A tryptophan in a loop, accompanied by a second in a helix, marks the site considered here on a Thalassospira protein, the solute-binding protein family 3/N-terminal domain-containing protein. The binder is a nanobody, numbered sequentially rather than by an antibody scheme. Every structure and change in binding described below is a computational prediction, not an experimental observation.

Target sequence: MAKVRPVPTPPVITATRRGPNAEKCTKLRASGAGGWEPVTYLDDRKVARGVGVDILQEFAGKNQLEAEIDLSIPWNRGILMLANGEIDVMAGAYFTLERDAKFLYSRPFASDDVMVFQNASHTFDVNEVRDLIHRRGARPQGGSYGDFLDHYATDYLDIIFSPTGNRILDLLINQRVDYVMLGRYDGLANIANDRIADQIHMVETPLVKNPVMFMFSRKSPCLELVPQLNHFIAELEKTGRLMEMTEIHLPTVP

Starting nanobody, the first lead: QLQLVESGGGLVQAGGSLRLSCTASGFAEVMGWFRQGPGKEREFVASIWSNGGSTNYADSVKGRFTISRDNAKNTLYLQMNSLKSEDTAVYYCAAQTFDGIGGLTKPSRVEYWGKGTRVTVSS

## Ile101Leu

Ile101Leu ranks higher than the starting design and becomes the current lead. Leucine keeps the backbone hydrogen bond to target Tyr94 and still rests against target Asp112 and Tyr145. Packing against Tyr94 is lost, as is the salt bridge from binder Arg109 to target Asp186. Moving the branch away from the backbone may ease the fit, but the contacts do not explain the gain.

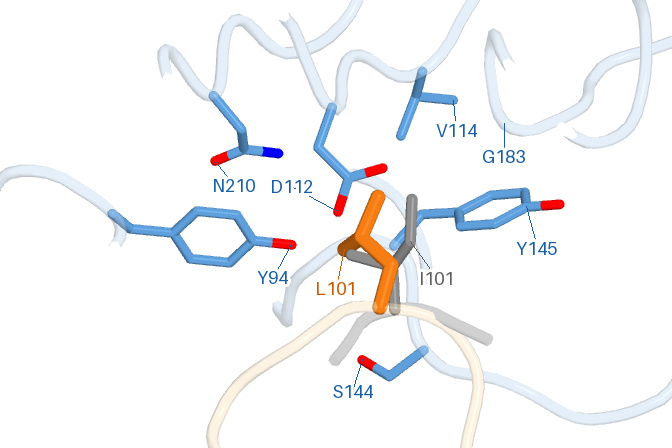
Ile101Leu, with the old side chain gray, the new one orange, and target residues including Tyr94, Asp112 and Tyr145 blue. Only one of the repeated predictions is pictured each time, with dashes for its possible hydrogen bonds; some don't hold up in repeat predictions, and the text doesn't count them.

## Gly100Ser+Glu111Asp

Gly100Ser+Glu111Asp is expected to hurt badly. In the current lead, Gly100 grazes target Tyr94, while Glu111 lies against target Pro74 and Trp75 and hydrogen-bonds to the latter's backbone. The variant cannot be placed reliably, so the effects of enlarging the glycine and shortening the acid cannot be separated.

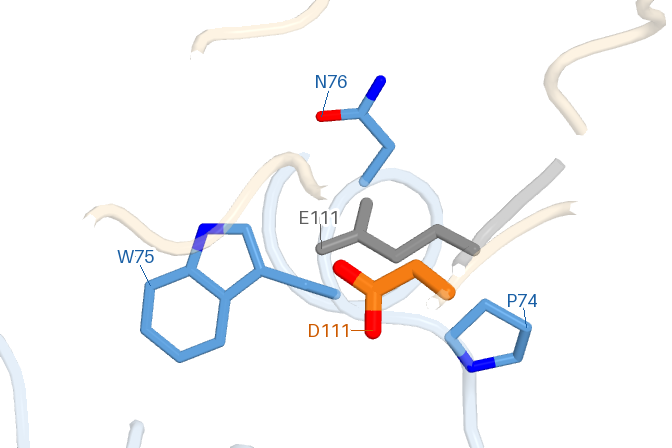
Glu111Asp beside target Pro74, Trp75 and Asn76.

## Phe98Tyr

Phe98Tyr ranks about level with the current lead and is not kept. The ring retains its contacts with target Ala33, Trp36 and Trp75, adding packing and a hydrogen bond at the backbone of target Gly35. Binder Asp99 also gains contacts with target Trp36 and Tyr94. However, binder Thr97 and Arg109 each lose a hydrogen bond, which may offset these gains.

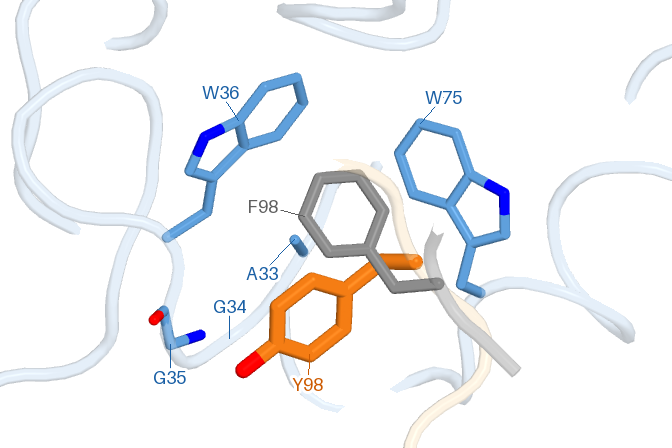
Phe98Tyr among target Ala33, Gly35, Trp36 and Trp75.

## Phe98Tyr+Gly102Val

The pair Phe98Tyr+Gly102Val ranks far lower. Gly102 only brushes target Gly143 and Ser144 in the current lead, and the variant has no dependable pose. Since tyrosine alone is neutral, valine appears poorly tolerated in this particular sequence.

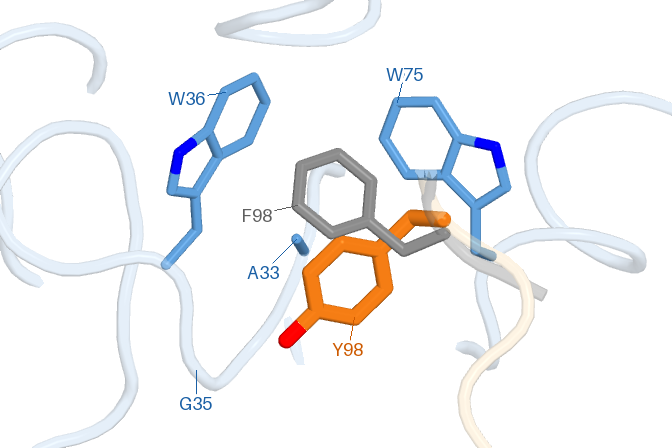
Phe98Tyr with target Ala33, Gly35, Trp36 and Trp75.

## Leu101Val+Tyr112Phe

Leu101Val+Tyr112Phe also ranks far below the current lead. Valine shortens the side chain that meets target Asp112 and Tyr145, and phenylalanine removes the hydroxyl from a residue that hydrogen-bonds to target Asn76. Either could matter, but the modelled complex is too uncertain to say which.

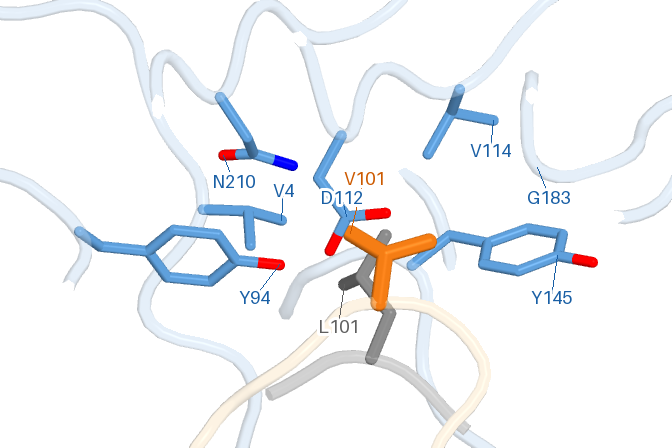
Leu101Val near target Tyr94, Asp112, Val114 and Tyr145.

## Ser50Arg+Phe98Tyr

Ser50Arg+Phe98Tyr is expected to help, and both edits are carried forward. Tyr98 again adds a hydrogen bond to the backbone of target Gly35, which binder Arg109 releases, and binder Asp99 again engages target Trp36 and Tyr94. This time binder Thr97 keeps its hydrogen bond to target Asn76. Comparison with Phe98Tyr alone points to Arg50 as the difference, perhaps acting indirectly, since neither serine nor arginine there touches the target consistently.

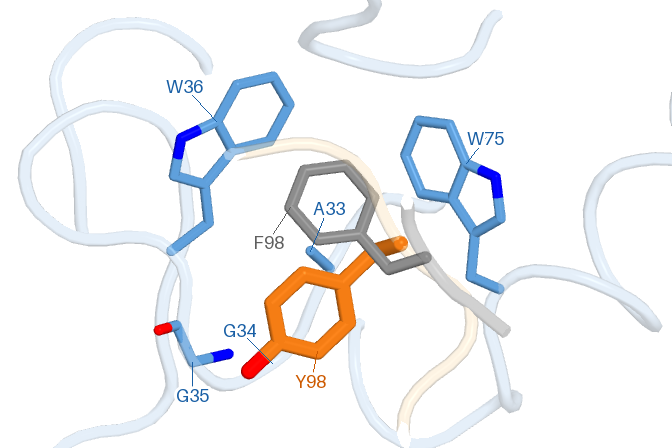
Phe98Tyr alongside target Ala33 through Trp36, and Trp75.

## Asp99Glu+Gly100Ser

With Asp99Glu+Gly100Ser, the design ranks lower. Glu99 still touches target Tyr94 but lacks aspartate's salt bridge to target Arg99, its hydrogen bond to the Tyr94 backbone and its contact with target Trp36. Ser100 gives up glycine's backbone hydrogen bond to Tyr94 and leans on Trp36, which binder Tyr98 no longer contacts. A side chain at position 100 may crowd its neighbours, although the edits are not isolated.

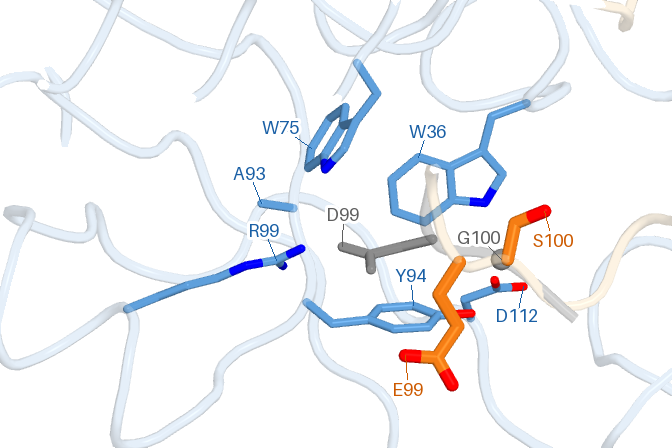
Asp99Glu+Gly100Ser with target Trp36, Tyr94 and Arg99.

## Asp99Glu+Gly102Val

Asp99Glu+Gly102Val ranks higher and becomes the current lead. With Gly100 intact, glutamate keeps all of aspartate's contacts, including the salt bridge to target Arg99, which casts suspicion on serine in the previous variant. Val102, like glycine, skims target Gly143, and now also Asp186. Binder Arg109 regains its bond to target Gly35, while binder Ser54 loses one to target Asp150. Valine is thus acceptable in this background, though neither edit can be credited alone.

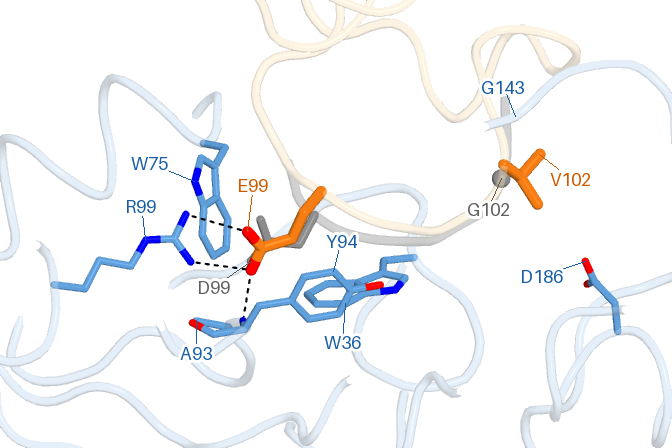
Asp99Glu+Gly102Val with target Trp36, Tyr94, Arg99, Gly143 and Asp186.

## Ser54Arg+Tyr112Asn

Ser54Arg+Tyr112Asn is expected to hurt severely. In the current lead, Ser54 hydrogen-bonds to the backbone of target Gly143 and touches Ser144, while Tyr112 lies against target Pro74 and Asn76. Arginine may be too bulky, or asparagine too small and polar, but no credible pose emerges to test either idea.

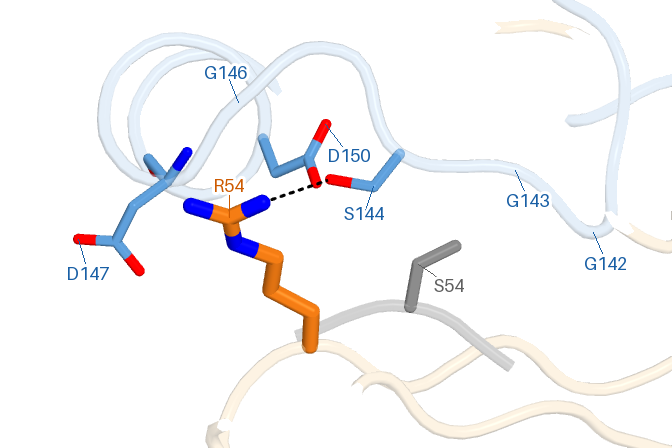
Ser54Arg near target Gly143, Ser144, Asp147 and Asp150.

## Ser54Gly+Tyr98Leu+Glu99Tyr

The triple variant Ser54Gly+Tyr98Leu+Glu99Tyr ranks much lower. It removes the serine bonded to target Gly143, the ring that meets both target tryptophans, and the charge paired with target Arg99. Its placement is unreliable, and any of these losses could contribute.

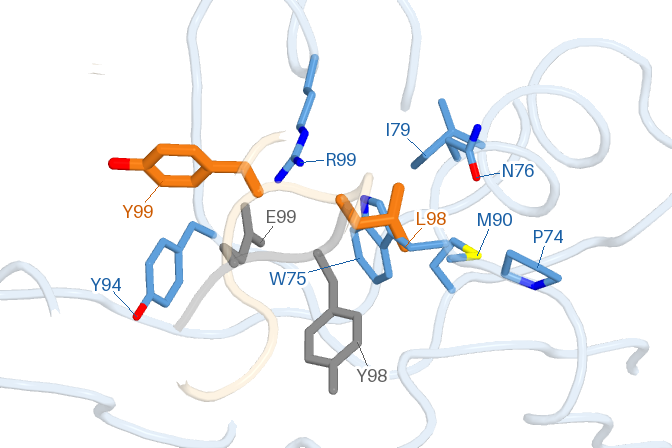
Tyr98Leu+Glu99Tyr laid onto the earlier design's pose, with target Trp75, Asn76, Tyr94 and Arg99.

## Glu111Asp

On its own, Glu111Asp leaves the ranking essentially unchanged and is not adopted. The shorter acid still touches target Pro74 but loses the hydrogen bond to the Trp75 backbone. Elsewhere, binder Lys106 gains a salt bridge to target Glu37, while binder Asn51 and Lys62 lose hydrogen bonds. This tolerance suggests that serine was the main liability in Gly100Ser+Glu111Asp.

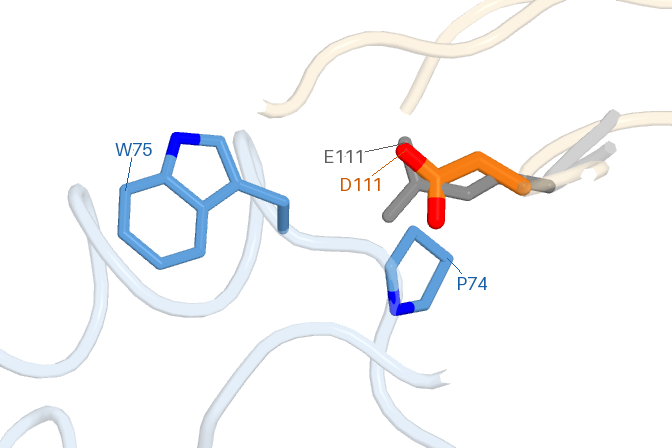
Glu111Asp next to target Pro74 and Trp75.

## Asn51Asp+Leu101Met+Glu111Asp

Asn51Asp+Leu101Met+Glu111Asp ranks far lower. Methionine keeps leucine's contacts and extends to target Asp113 and Gly183, while Asp111 behaves as it does alone. Asp51, however, replaces a hydrogen bond to target Asp147 with a negative charge close to both Asp147 and Asp150. Repulsion from this acidic helix is the likeliest cause, although a cost from methionine cannot be excluded.

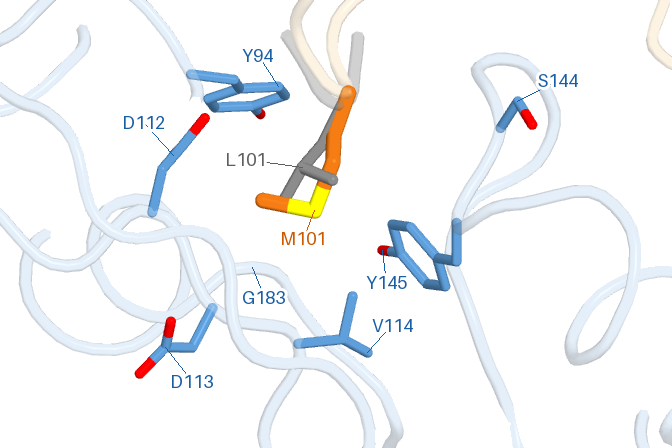
Leu101Met among target Asp112, Asp113, Val114, Tyr145 and Gly183.

## Val110Ala+Glu111Asp+Tyr112Met

Val110Ala+Glu111Asp+Tyr112Met is expected to help, and all three edits pass into the current lead. Position 110 has no lasting target contact before or after. Asp111 here retains both the contact with target Pro74 and the bond to the Trp75 backbone, while Met112 stays on Pro74 but leaves target Asn76. Binder Trp49, Thr55 and Thr97 gain hydrogen bonds to target Gly142, Gln141 and Trp75, respectively. Together, the edits may let the whole nanobody settle more closely.

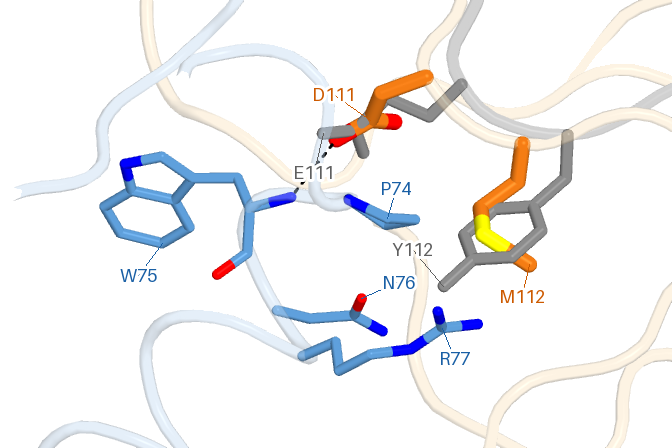
Glu111Asp+Tyr112Met beside target Pro74, Trp75, Asn76 and Arg77.

## Trp49Thr+Asp111Phe

Introducing Trp49Thr+Asp111Phe is expected to hurt greatly. Tryptophan hydrogen-bonds to the backbone of target Gly142 and covers Gly143 and Ser144, whereas threonine scarcely reaches the target. Phe111 loses aspartate's hold on target Pro74 and Trp75. The nanobody shifts, and its Ser54 and Thr97 lose hydrogen bonds, consistent with two anchors loosening at once.

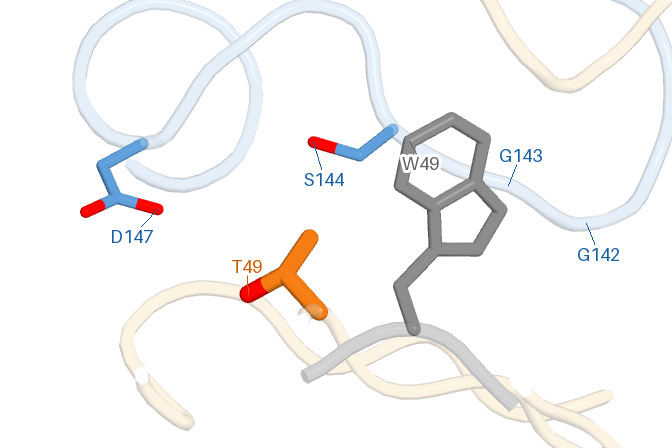
Trp49Thr near target Gly142, Gly143, Ser144 and Asp147.

## Gly100Leu

Gly100Leu ranks far below the current lead. Glycine lightly touches target Trp36, Tyr94, Asp112 and Ser144, whereas leucine presses against the two aromatic residues. Binder Trp49 loses its bond to target Gly142, and binder Asn51 its bond to target Asp147. Despite some new packing elsewhere, the added bulk probably disturbs the fit, as suspected for serine.

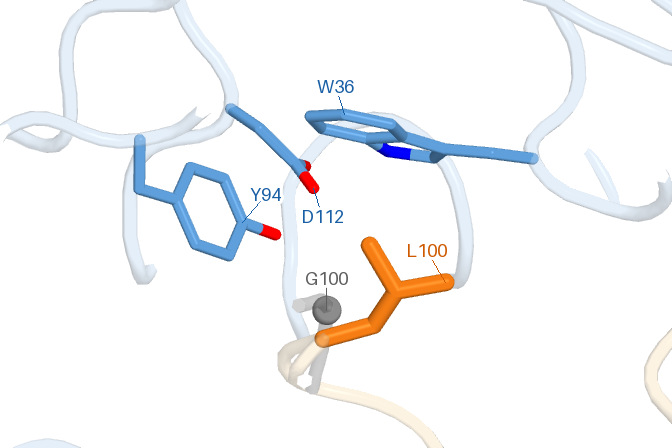
Gly100Leu with target Trp36, Tyr94 and Asp112.

## What the predictions favor

The best design carries Ser50Arg+Phe98Tyr+Asp99Glu+Ile101Leu+Gly102Val+Val110Ala+Glu111Asp+Tyr112Met. It ranks far higher than the start, and its interface is predicted with confidence.

Final sequence: QLQLVESGGGLVQAGGSLRLSCTASGFAEVMGWFRQGPGKEREFVASIWRNGGSTNYADSVKGRFTISRDNAKNTLYLQMNSLKSEDTAVYYCAAQTYEGLVGLTKPSRADMWGKGTRVTVSS

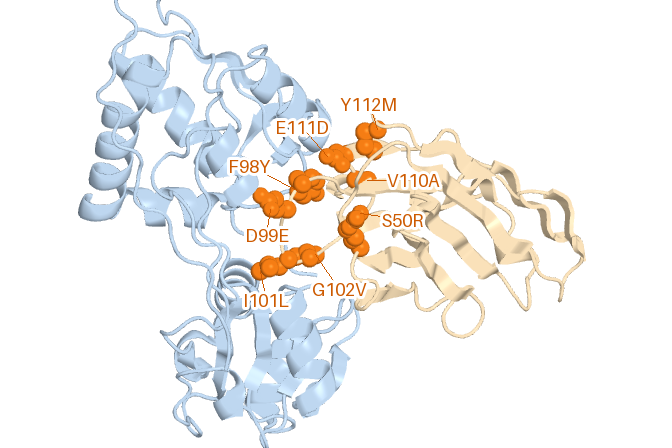
The final complex, with the target pale blue, the binder pale orange, and side chains that differ from the start as orange spheres.

The predictions favor an interface centred on binder positions 97 to 101. Thr97 bonds to the backbone of target Trp75 and Asn76, an aromatic ring at 98 meets target Trp36 and Trp75, and an acid at 99 pairs with target Arg99. Glycine is preferred at 100, and leucine at 101 against target Asp112, Val114 and Tyr145.

Around this core, they favor keeping binder Trp49 and the small, neutral polar residues at 51 and 54 to 56, which face target Gln141 to Asp147. Beside target Pro74, either acid serves at binder position 111, with methionine or tyrosine at 112. Binder Arg50, Val102 and Ala110 make little or no contact and are supported only in combination with other edits.

The clearest thing to avoid is a side chain at binder position 100. Combined edits also argue, less directly, against a negative charge at 51, bulk at 54, and removal of the rings at 49 and 98 or the acids at 99 and 111.